How does a protein grip a surface that is both greasy and polar? Exposed leucines and methionines call for hydrocarbon partners, while the backbone between them needs hydrogen bonds to replace the water it loses. That is the problem here for a nanobody aimed at an Fe2OG dioxygenase domain-containing protein from Pseudomonadota. Every structure and outcome below comes from a prediction model, and no binding has been measured.

The target: MIREGIRGDLTQWLEPGESEACDEYLGVMDSLRQALNASLFLGLEDFECHFALYPPGAYYQKHVDRFRDDDARTVSAVLYLNDAWLPEHGGALRLHLPQRQVDIQPTGGSLVVFMSAGTEHEVLPASRDRLSLTGWFRRRNESLLQLS

The starting nanobody: QVQLVESGGGSVQAGGSLRLSCAASGSTSSIYVMGWFRQAPGKEREGVAALHTDDGSTYYADSVKGRFTVSLDNAKNTVYLQMNSLKPEDTALYYCAAFEPSELLFALGNEYTYWGQGTQVTVSA

Modelled complex:
Amino acid sequence: MIREGIRGDLTQWLEPGESEACDEYLGVMDSLRQALNASLFLGLEDFECHFALYPPGAYYQKHVDRFRDDDARTVSAVLYLNDAWLPEHGGALRLHLPQRQVDIQPTGGSLVVFMSAGTEHEVLPASRDRLSLTGWFRRRNESLLQLS
Amino acid sequence: QVQLVESGGGSVQAGGSLRLSCAASGSTSSIYVMGWFRQAPGKEREGVAALHTDDGSTYYADSVKGRFTVSLDNAKNTVYLQMNSLKPEDTALYYCAAFEPSELLFALGNEYTYWGQGTQVTVSA
Repeated sequence: MIREGIRGDLTQWLEPGESEACDEYLGVMDSLRQALNASLFLGLEDFECHFALYPPGAYYQKHVDRFRDDDARTVSAVLYLNDAWLPEHGGALRLHLPQRQVDIQPTGGSLVVFMSAGTEHEVLPASRDRLSLTGWFRRRNESLLQLS
Repeated sequence: QVQLVESGGGSVQAGGSLRLSCAASGSTSSIYVMGWFRQAPGKEREGVAALHTDDGSTYYADSVKGRFTVSLDNAKNTVYLQMNSLKPEDTALYYCAAFEPSELLFALGNEYTYWGQGTQVTVSA
């Protein structure tokens, strides 16, 4: 069952030219896009991201970022922006890997990168505001480009 | 838990053909990308071709498009690289690699989970 409470964050999409720091991040992500294409031949064409703010108690239930063949999202990237994060604050990104579960604290400066279709994950509730830049490398989706 | 064994390398004159094979064994069901790489003396290792196992799509570096073909035999868990119209600049140590998306992606150039031992291809003028 899908509920409006599946994701409890507030979002704001990032546009080029908003700040020097944002432009620097987008430049680093473009370099990562090129490297992933050269090694995995993923055909990544762009990167889109938004700020995500989870207020205290907000969460995102277990999901994958790419559900359907018509979704162009291929690689997920999350940069955390929180100062002085402690384990008692909660708010881990919980990754459900085939043989283990990994909790990643949303410590500022940490970058987490994973395949959008294959990595089940959730955002656990935190006791304080939890801020990130959440984004996706996208490839051309031939199904979406097909004209009838 | 996956082993990759390459074969088919050798020496050939320019214009000739070779077919490389990469037999995969072990727990192969989670493999998403099977890739071929090459490294010439004094050069960085580069991607040559790849096959995505989810939809069978194939991809090629610009330098080999139209000359090389990657294919998969699911019954044998074997990936092939058919190399036609070979040139001296194709001379390199060729590696098979497999990507399993069960881990976080790490540093550039180290995304592939499993690697073969490499097989030498030498193309004489």

Residues are numbered sequentially along each chain, not by an antibody scheme. At the start, the nanobody's CDR3 loop lies against the target's helix residues Leu32, Ala35, Ser39 and Leu40 and its strand residues Leu95, Val113 and Met115. CDR2 meets the target loop at Phe41 and Leu42. Every substitution is in the nanobody, and each round is compared with the template, the best design so far.

Round 1 tries Pro101Gln in CDR3, where the proline rests on the target's Met115. The variant ranks worse, and the model cannot place it with confidence. A long polar side chain may be a poor neighbor for methionine.

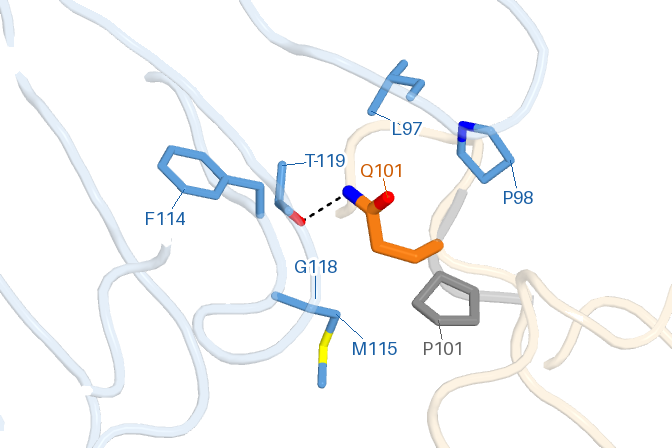
Pro101Gln near the target's Met115 and Gly118, with the old side chain gray, the new one orange and target residues blue. Each close-up shows one of several predicted models, with close polar atoms joined by dashes; the text follows the consensus of the predictions, so the two can differ.

Round 2 makes Ser57Lys, at a CDR2 serine with no steady target contact. Predicted affinity rises, and this becomes the template. The lysine finds no steady partner either. Nanobody Val33 now packs against the target's Leu40, but the contacts do not explain how the lysine helps.

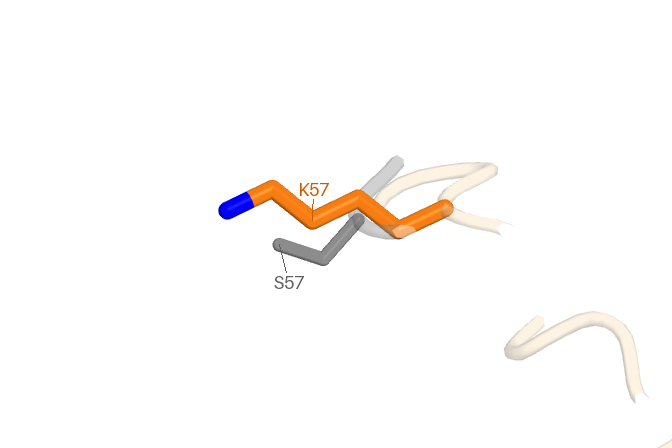
Ser57Lys, with no target residue close enough to draw.

Round 3 combines Pro101Ala, Glu103Ser and Phe106Asp in CDR3. On the target, the proline sits against Met115, the glutamate grazes Arg100 and Val113, and the phenylalanine packs on Val113. The trio ranks better and is carried forward.

The pose shifts. Ser103 forms a backbone-to-backbone hydrogen bond with the target's Met115, while Ala101 makes only light contact and Asp106 has no steady partner. In CDR2, Asp54 and Asp55 gain salt bridges to the target's Arg139, and His52 hydrogen-bonds to it. Some helix contacts go, including the one from Val33. Smaller side chains may let CDR3 settle against the strand, though no single substitution can take the credit.

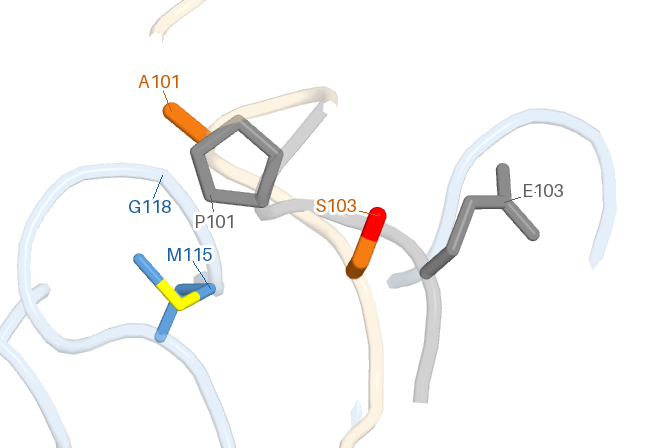
Glu103Ser and Pro101Ala by the target's Met115 and Gly118, with the old binder laid onto the new pose.

Round 4 turns to CDR1 with Tyr32Asn. The tyrosine packs against the target's Leu42, Thr74, Met115 and Arg139, and hydrogen-bonds to that arginine. Predicted binding is about the same, so the template stays. Asn32 keeps the Met115 contact and bonds to the backbone of target Ala117, while CDR2 contacts rearrange. These new interactions may offset the lost ring.

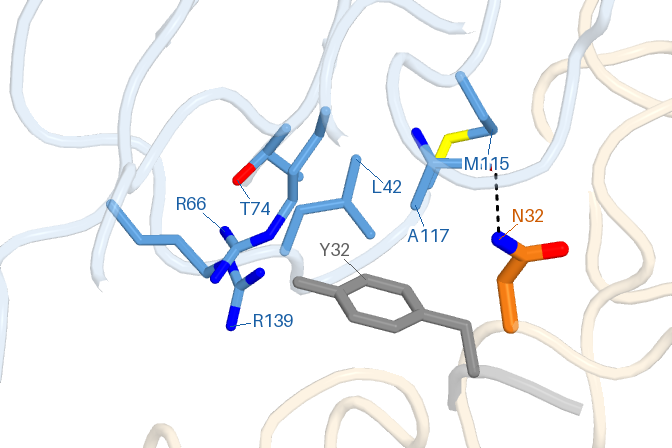
Tyr32Asn among the target's Leu42, Thr74, Met115, Ala117 and Arg139.

In round 5, Asp54His replaces an aspartate that forms a salt bridge with the target's Arg139. Predicted affinity falls. His54 only brushes target Arg66 and Arg139, and nanobody His52 also loses its bond to Arg139. A mostly neutral histidine is probably a poor stand-in for a carboxylate beside two arginines.

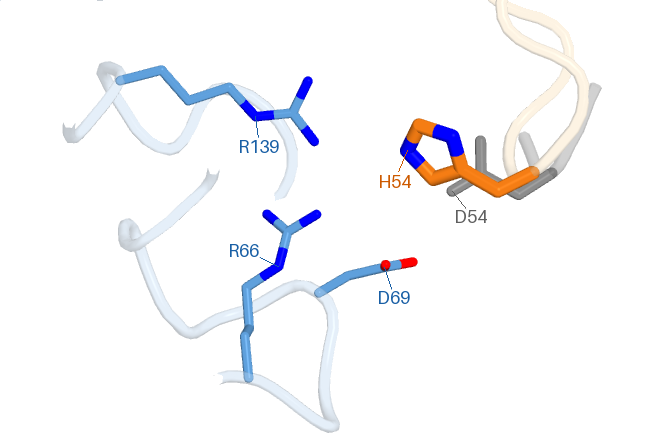
Asp54His near the target's Arg66, Asp69 and Arg139, with the old binder laid onto the new pose.

Round 6 brings Asp54Glu, Tyr59Thr and Leu105Ser. Besides the aspartate that pairs with target Arg139, this changes a tyrosine lying on target Phe41 and Gly43, and a leucine that packs on target Val75, Val113 and Met115 and pairs its backbone with Val113. Predicted binding is far weaker, with no reliable pose. Glutamate keeps the charge, so lost hydrophobic packing is a plausible cause, but the effects cannot be separated.

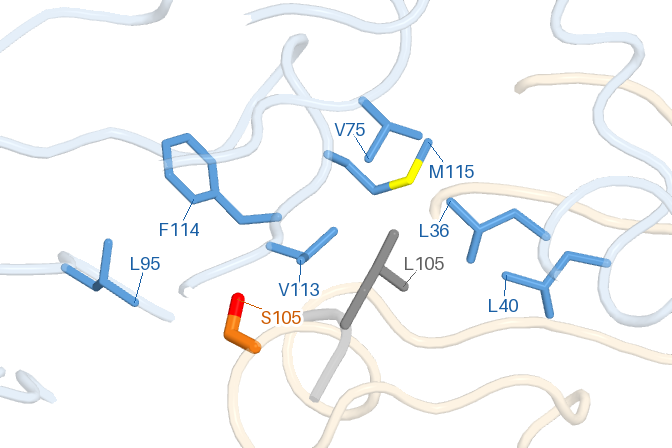
Leu105Ser facing the target's Leu40, Val75, Val113 and Met115.

Round 7 tests Tyr112Gln. This CDR3 tyrosine both packs on the target's Leu40 and hydrogen-bonds to its backbone. The design ranks far worse, and its placement becomes uncertain. Glutamine can donate a hydrogen bond, but it likely lacks the nonpolar surface to cover the leucine.

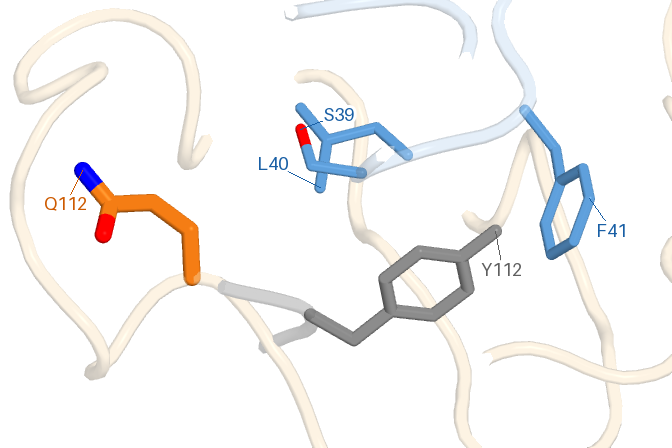
Tyr112Gln by the target's Ser39, Leu40 and Phe41, with the variant laid onto the earlier pose.

Round 8 makes Tyr112Arg at the same contact with target Leu40. Predicted affinity falls sharply, again without a dependable pose. Arginine has length and donors to spare, which suggests that these cannot replace a ring against a greasy neighbor.

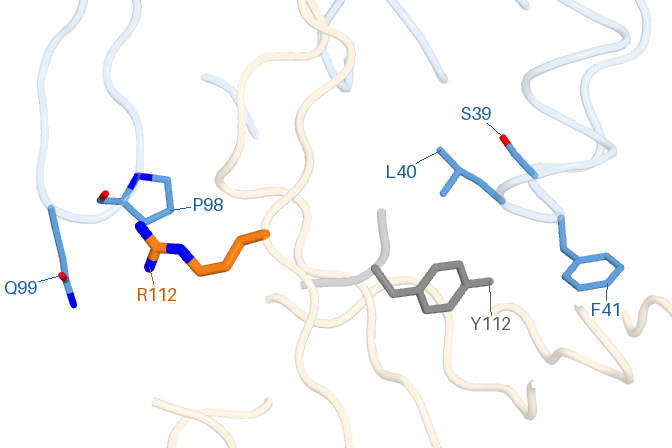
Tyr112Arg near the target's Leu40, Phe41 and Pro98, with the variant laid onto the earlier pose.

Ala101Lys, in round 9, changes an alanine that lightly touches the target's Met115, Gly118 and Thr119. It ranks worse. The lysine merely skims Met115 and Thr119, adding a charge with no partner. Together with the earlier glutamine, this suggests that long polar side chains are ill suited here.

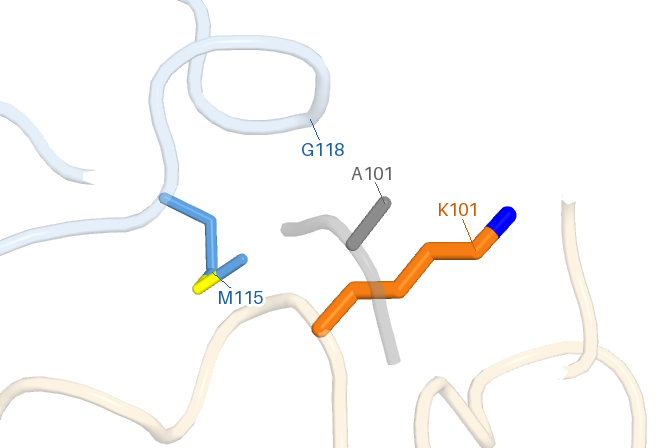
Ala101Lys beside the target's Met115 and Gly118.

Round 10 makes Leu105Thr alone, at the leucine nestled against target Val75, Val113 and Met115. Predicted binding is much weaker, and no convincing pose emerges. Threonine is shorter and would bring a hydroxyl into a hydrophobic patch. Its branching may also disturb the backbone pairing with Val113.

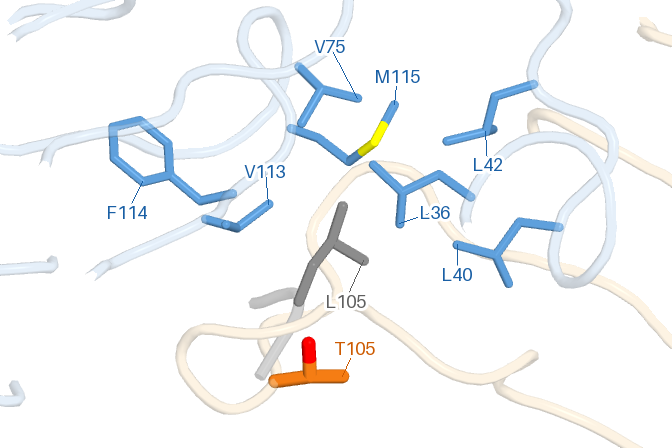
Leu105Thr among the target's Leu36, Leu40, Val75, Val113 and Met115.

Round 11 combines Tyr32Thr, Asp54Pro and Tyr112Leu. The old residues contact, respectively, the target's patch around Met115, its Arg139 and its Leu40. The combination ranks far worse and cannot be confidently docked. Losing a salt bridge and both rings may be too much at once, so this says little about leucine alone at 112.

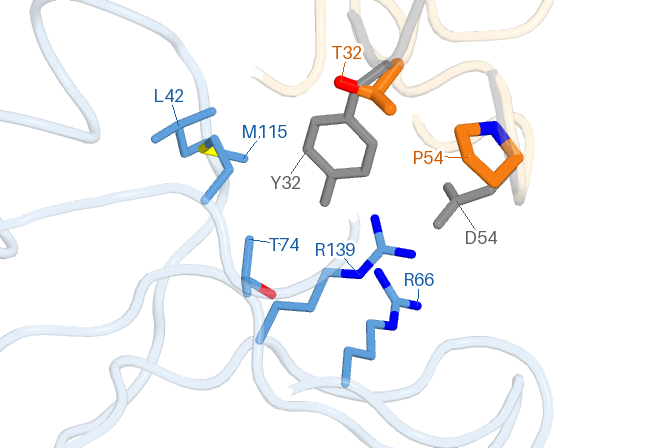
Tyr32Thr and Asp54Pro near the target's Arg66, Met115 and Arg139, with the variant laid onto the earlier pose.

Round 12 tries Tyr32Arg, Glu100Pro and Tyr112Arg. The tyrosines hydrogen-bond to target Arg139 and Leu40 respectively, and the glutamate just reaches target Met115. Predicted affinity falls steeply, leaving no trustworthy pose. Tyr112Arg does similar damage by itself, so the other two are hard to judge.

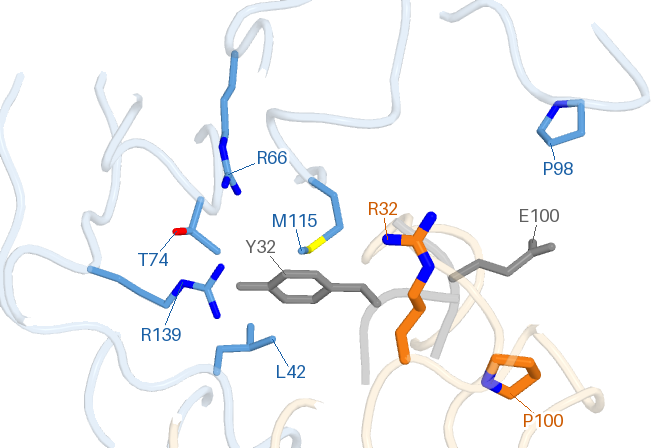
Tyr32Arg and Glu100Pro near the target's Arg66, Pro98, Met115 and Arg139.

Round 13 makes Asp54Arg, Lys57Arg and Ser102Asp. On the target, the aspartate pairs with Arg139, the lysine grazes Glu142 and the serine sits on Gly118. The result ranks far worse, with the pose unresolved. Reversing the charge at 54 could turn attraction into repulsion, although the other substitutions may contribute.

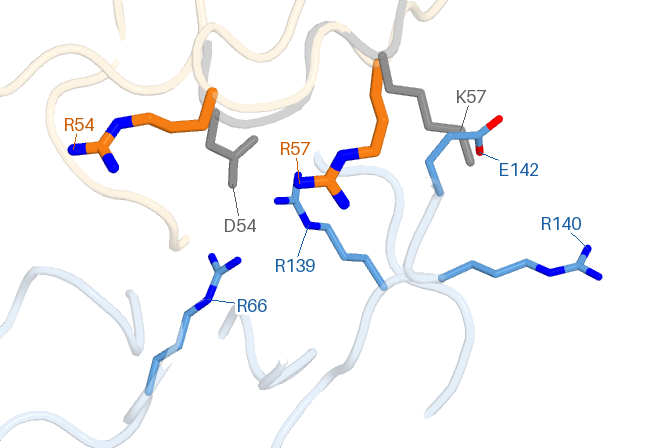
Lys57Arg and Asp54Arg near the target's Arg66, Arg139 and Glu142, with the variant laid onto the earlier pose.

Round 14 introduces His52Gln, Lys57His and Phe99Leu. The histidine hydrogen-bonds to target Arg139 and the Phe41 backbone, the lysine is at the fringe near target Glu142, and the phenylalanine covers target Leu40, Leu42 and Met115. Predicted binding is weaker.

The nanobody takes a different pose. Gln52 bonds to the target's Val64 backbone and Arg66, His57 bonds to its Arg66 and Asp70, and Leu99 only skims its Phe67. These new hydrogen bonds apparently do not repay the loss of the original arrangement.

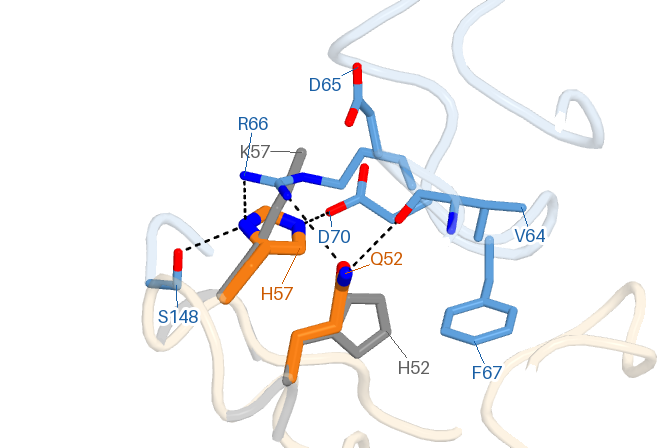
His52Gln and Lys57His by the target's Val64, Arg66, Phe67 and Asp70, with the old binder laid onto the new pose.

Round 15 applies Phe99Ile, Leu105Val and Tyr112Pro, at CDR3 residues that between them cover target Leu40, Leu42, Val75, Val113 and Met115. The design ranks worse. Ile99 and Pro112 still touch target Leu40, but the hydrogen bond from 112 is gone. Val105 keeps its backbone pairing and packs along the target strand, without reaching Val75. Staying nonpolar may be why the pose survives here, unlike with threonine at 105 or glutamine at 112.

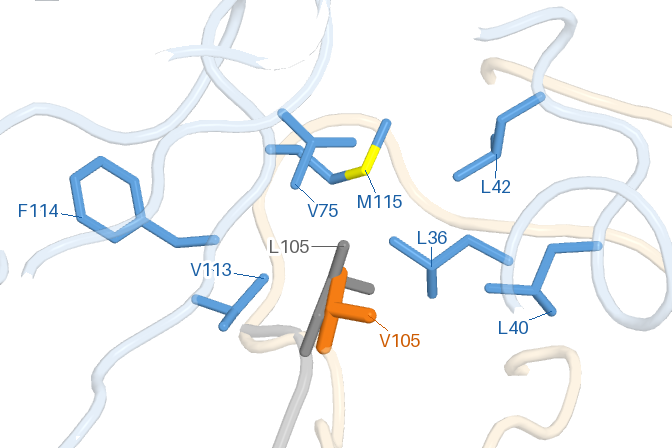
Leu105Val against the target's Val113, Phe114 and Met115, with Val75 nearby.

Round 16 makes Ser103Val, at the serine whose backbone pairs with the target's Met115. Predicted affinity falls. The pose shifts, Val103 only brushes target Val113 and Phe114, and both the backbone bond and the salt bridges to target Arg139 disappear. A branched side chain probably hinders the close approach to the strand, with effects reaching CDR2.

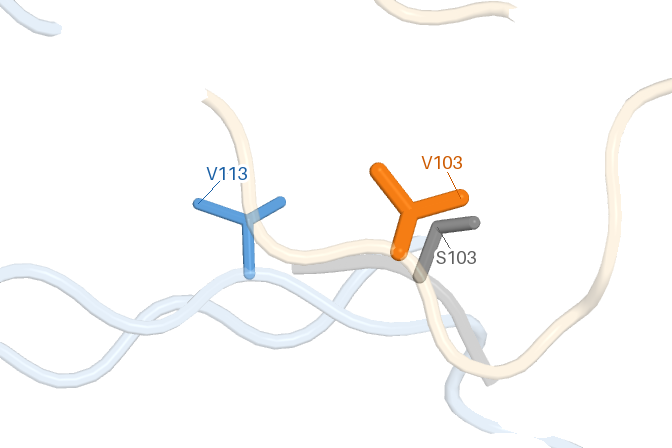
Ser103Val beside the target's Val113, with the old binder laid onto the new pose.

Round 17 tests Phe99Leu on its own, replacing the ring that lies over target Leu40, Leu42 and Met115. Predicted binding is far stronger, and the variant becomes the template.

Leu99 itself keeps only the Met115 contact, but its neighbors gain. Nanobody Tyr32 now bonds to target Arg66 and packs on Ala117, and nanobody Ser102 bonds to the backbone of target Gly118. The smaller residue may let the surrounding loops seat better. The setback in round 14 therefore seems to stem from the accompanying CDR2 substitutions.

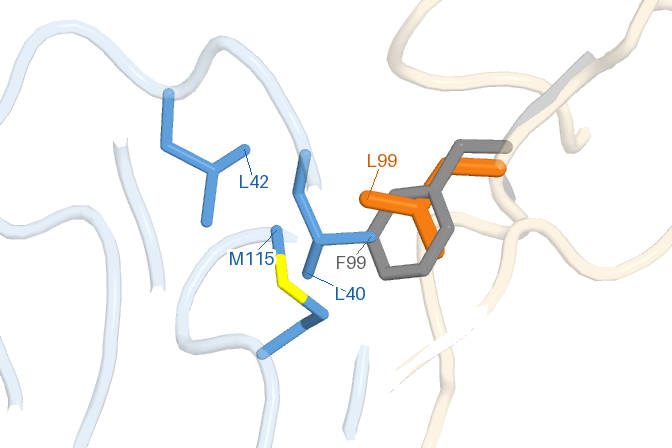
Phe99Leu near the target's Leu40, Leu42 and Met115.

Round 18 combines Glu100Leu, Asn110Leu and Thr113Asp in CDR3. The glutamate rests on target Pro98, the asparagine on target Leu40, and the threonine has no steady contact. The design ranks better and is kept.

Leu110 spreads across the target helix at Ala35, Leu36, Ser39 and Leu40, while Leu100 makes only glancing contact and Asp113 has no steady partner. The bond from Ser102 to target Gly118 is lost, as is the packing of Leu105 on target Val75. Better coverage of the helix is the likeliest explanation, though Asn110Leu is never tried alone.

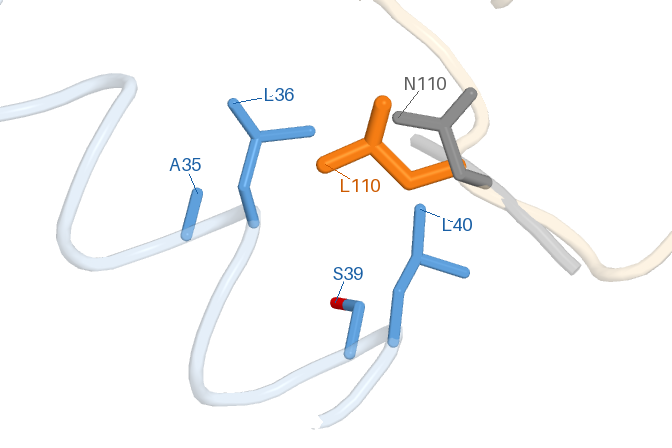
Asn110Leu against the target's Ala35, Leu36, Ser39 and Leu40.

The best design overall carries Ser57Lys, Phe99Leu, Glu100Leu, Pro101Ala, Glu103Ser, Phe106Asp, Asn110Leu and Thr113Asp. It ranks far better than the start, and its predicted interface is confident.

The final nanobody: QVQLVESGGGSVQAGGSLRLSCAASGSTSSIYVMGWFRQAPGKEREGVAALHTDDGKTYYADSVKGRFTVSLDNAKNTVYLQMNSLKPEDTALYYCAALLASSLLDALGLEYDYWGQGTQVTVSA

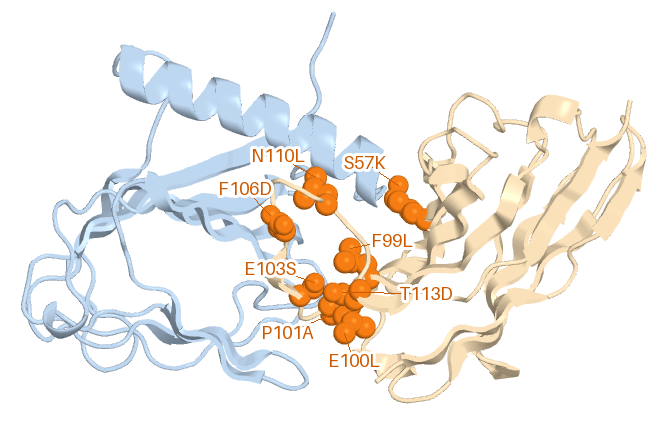
The final complex, target pale blue and binder pale orange, with side chains that differ from the start as orange spheres.

So what does this target want? The predictions favor a hydrophobic center, with the nanobody's Leu105 on target Val113 and Met115, Tyr112 on target Leu40 and, less certainly, Leu110 along the helix. They favor leucine over phenylalanine at 99, and small residues at 101 and 103, where the CDR3 backbone bonds to target Gly118 and Met115. At the rim, they favor Asp54 facing target Arg66 and Arg139, supported in the model by Asp55 and His52, while position 32 accepts tyrosine or asparagine. They disfavor polar replacements at 105 and 112, long polar side chains at 101, valine at 103, and giving up the negative charge at 54.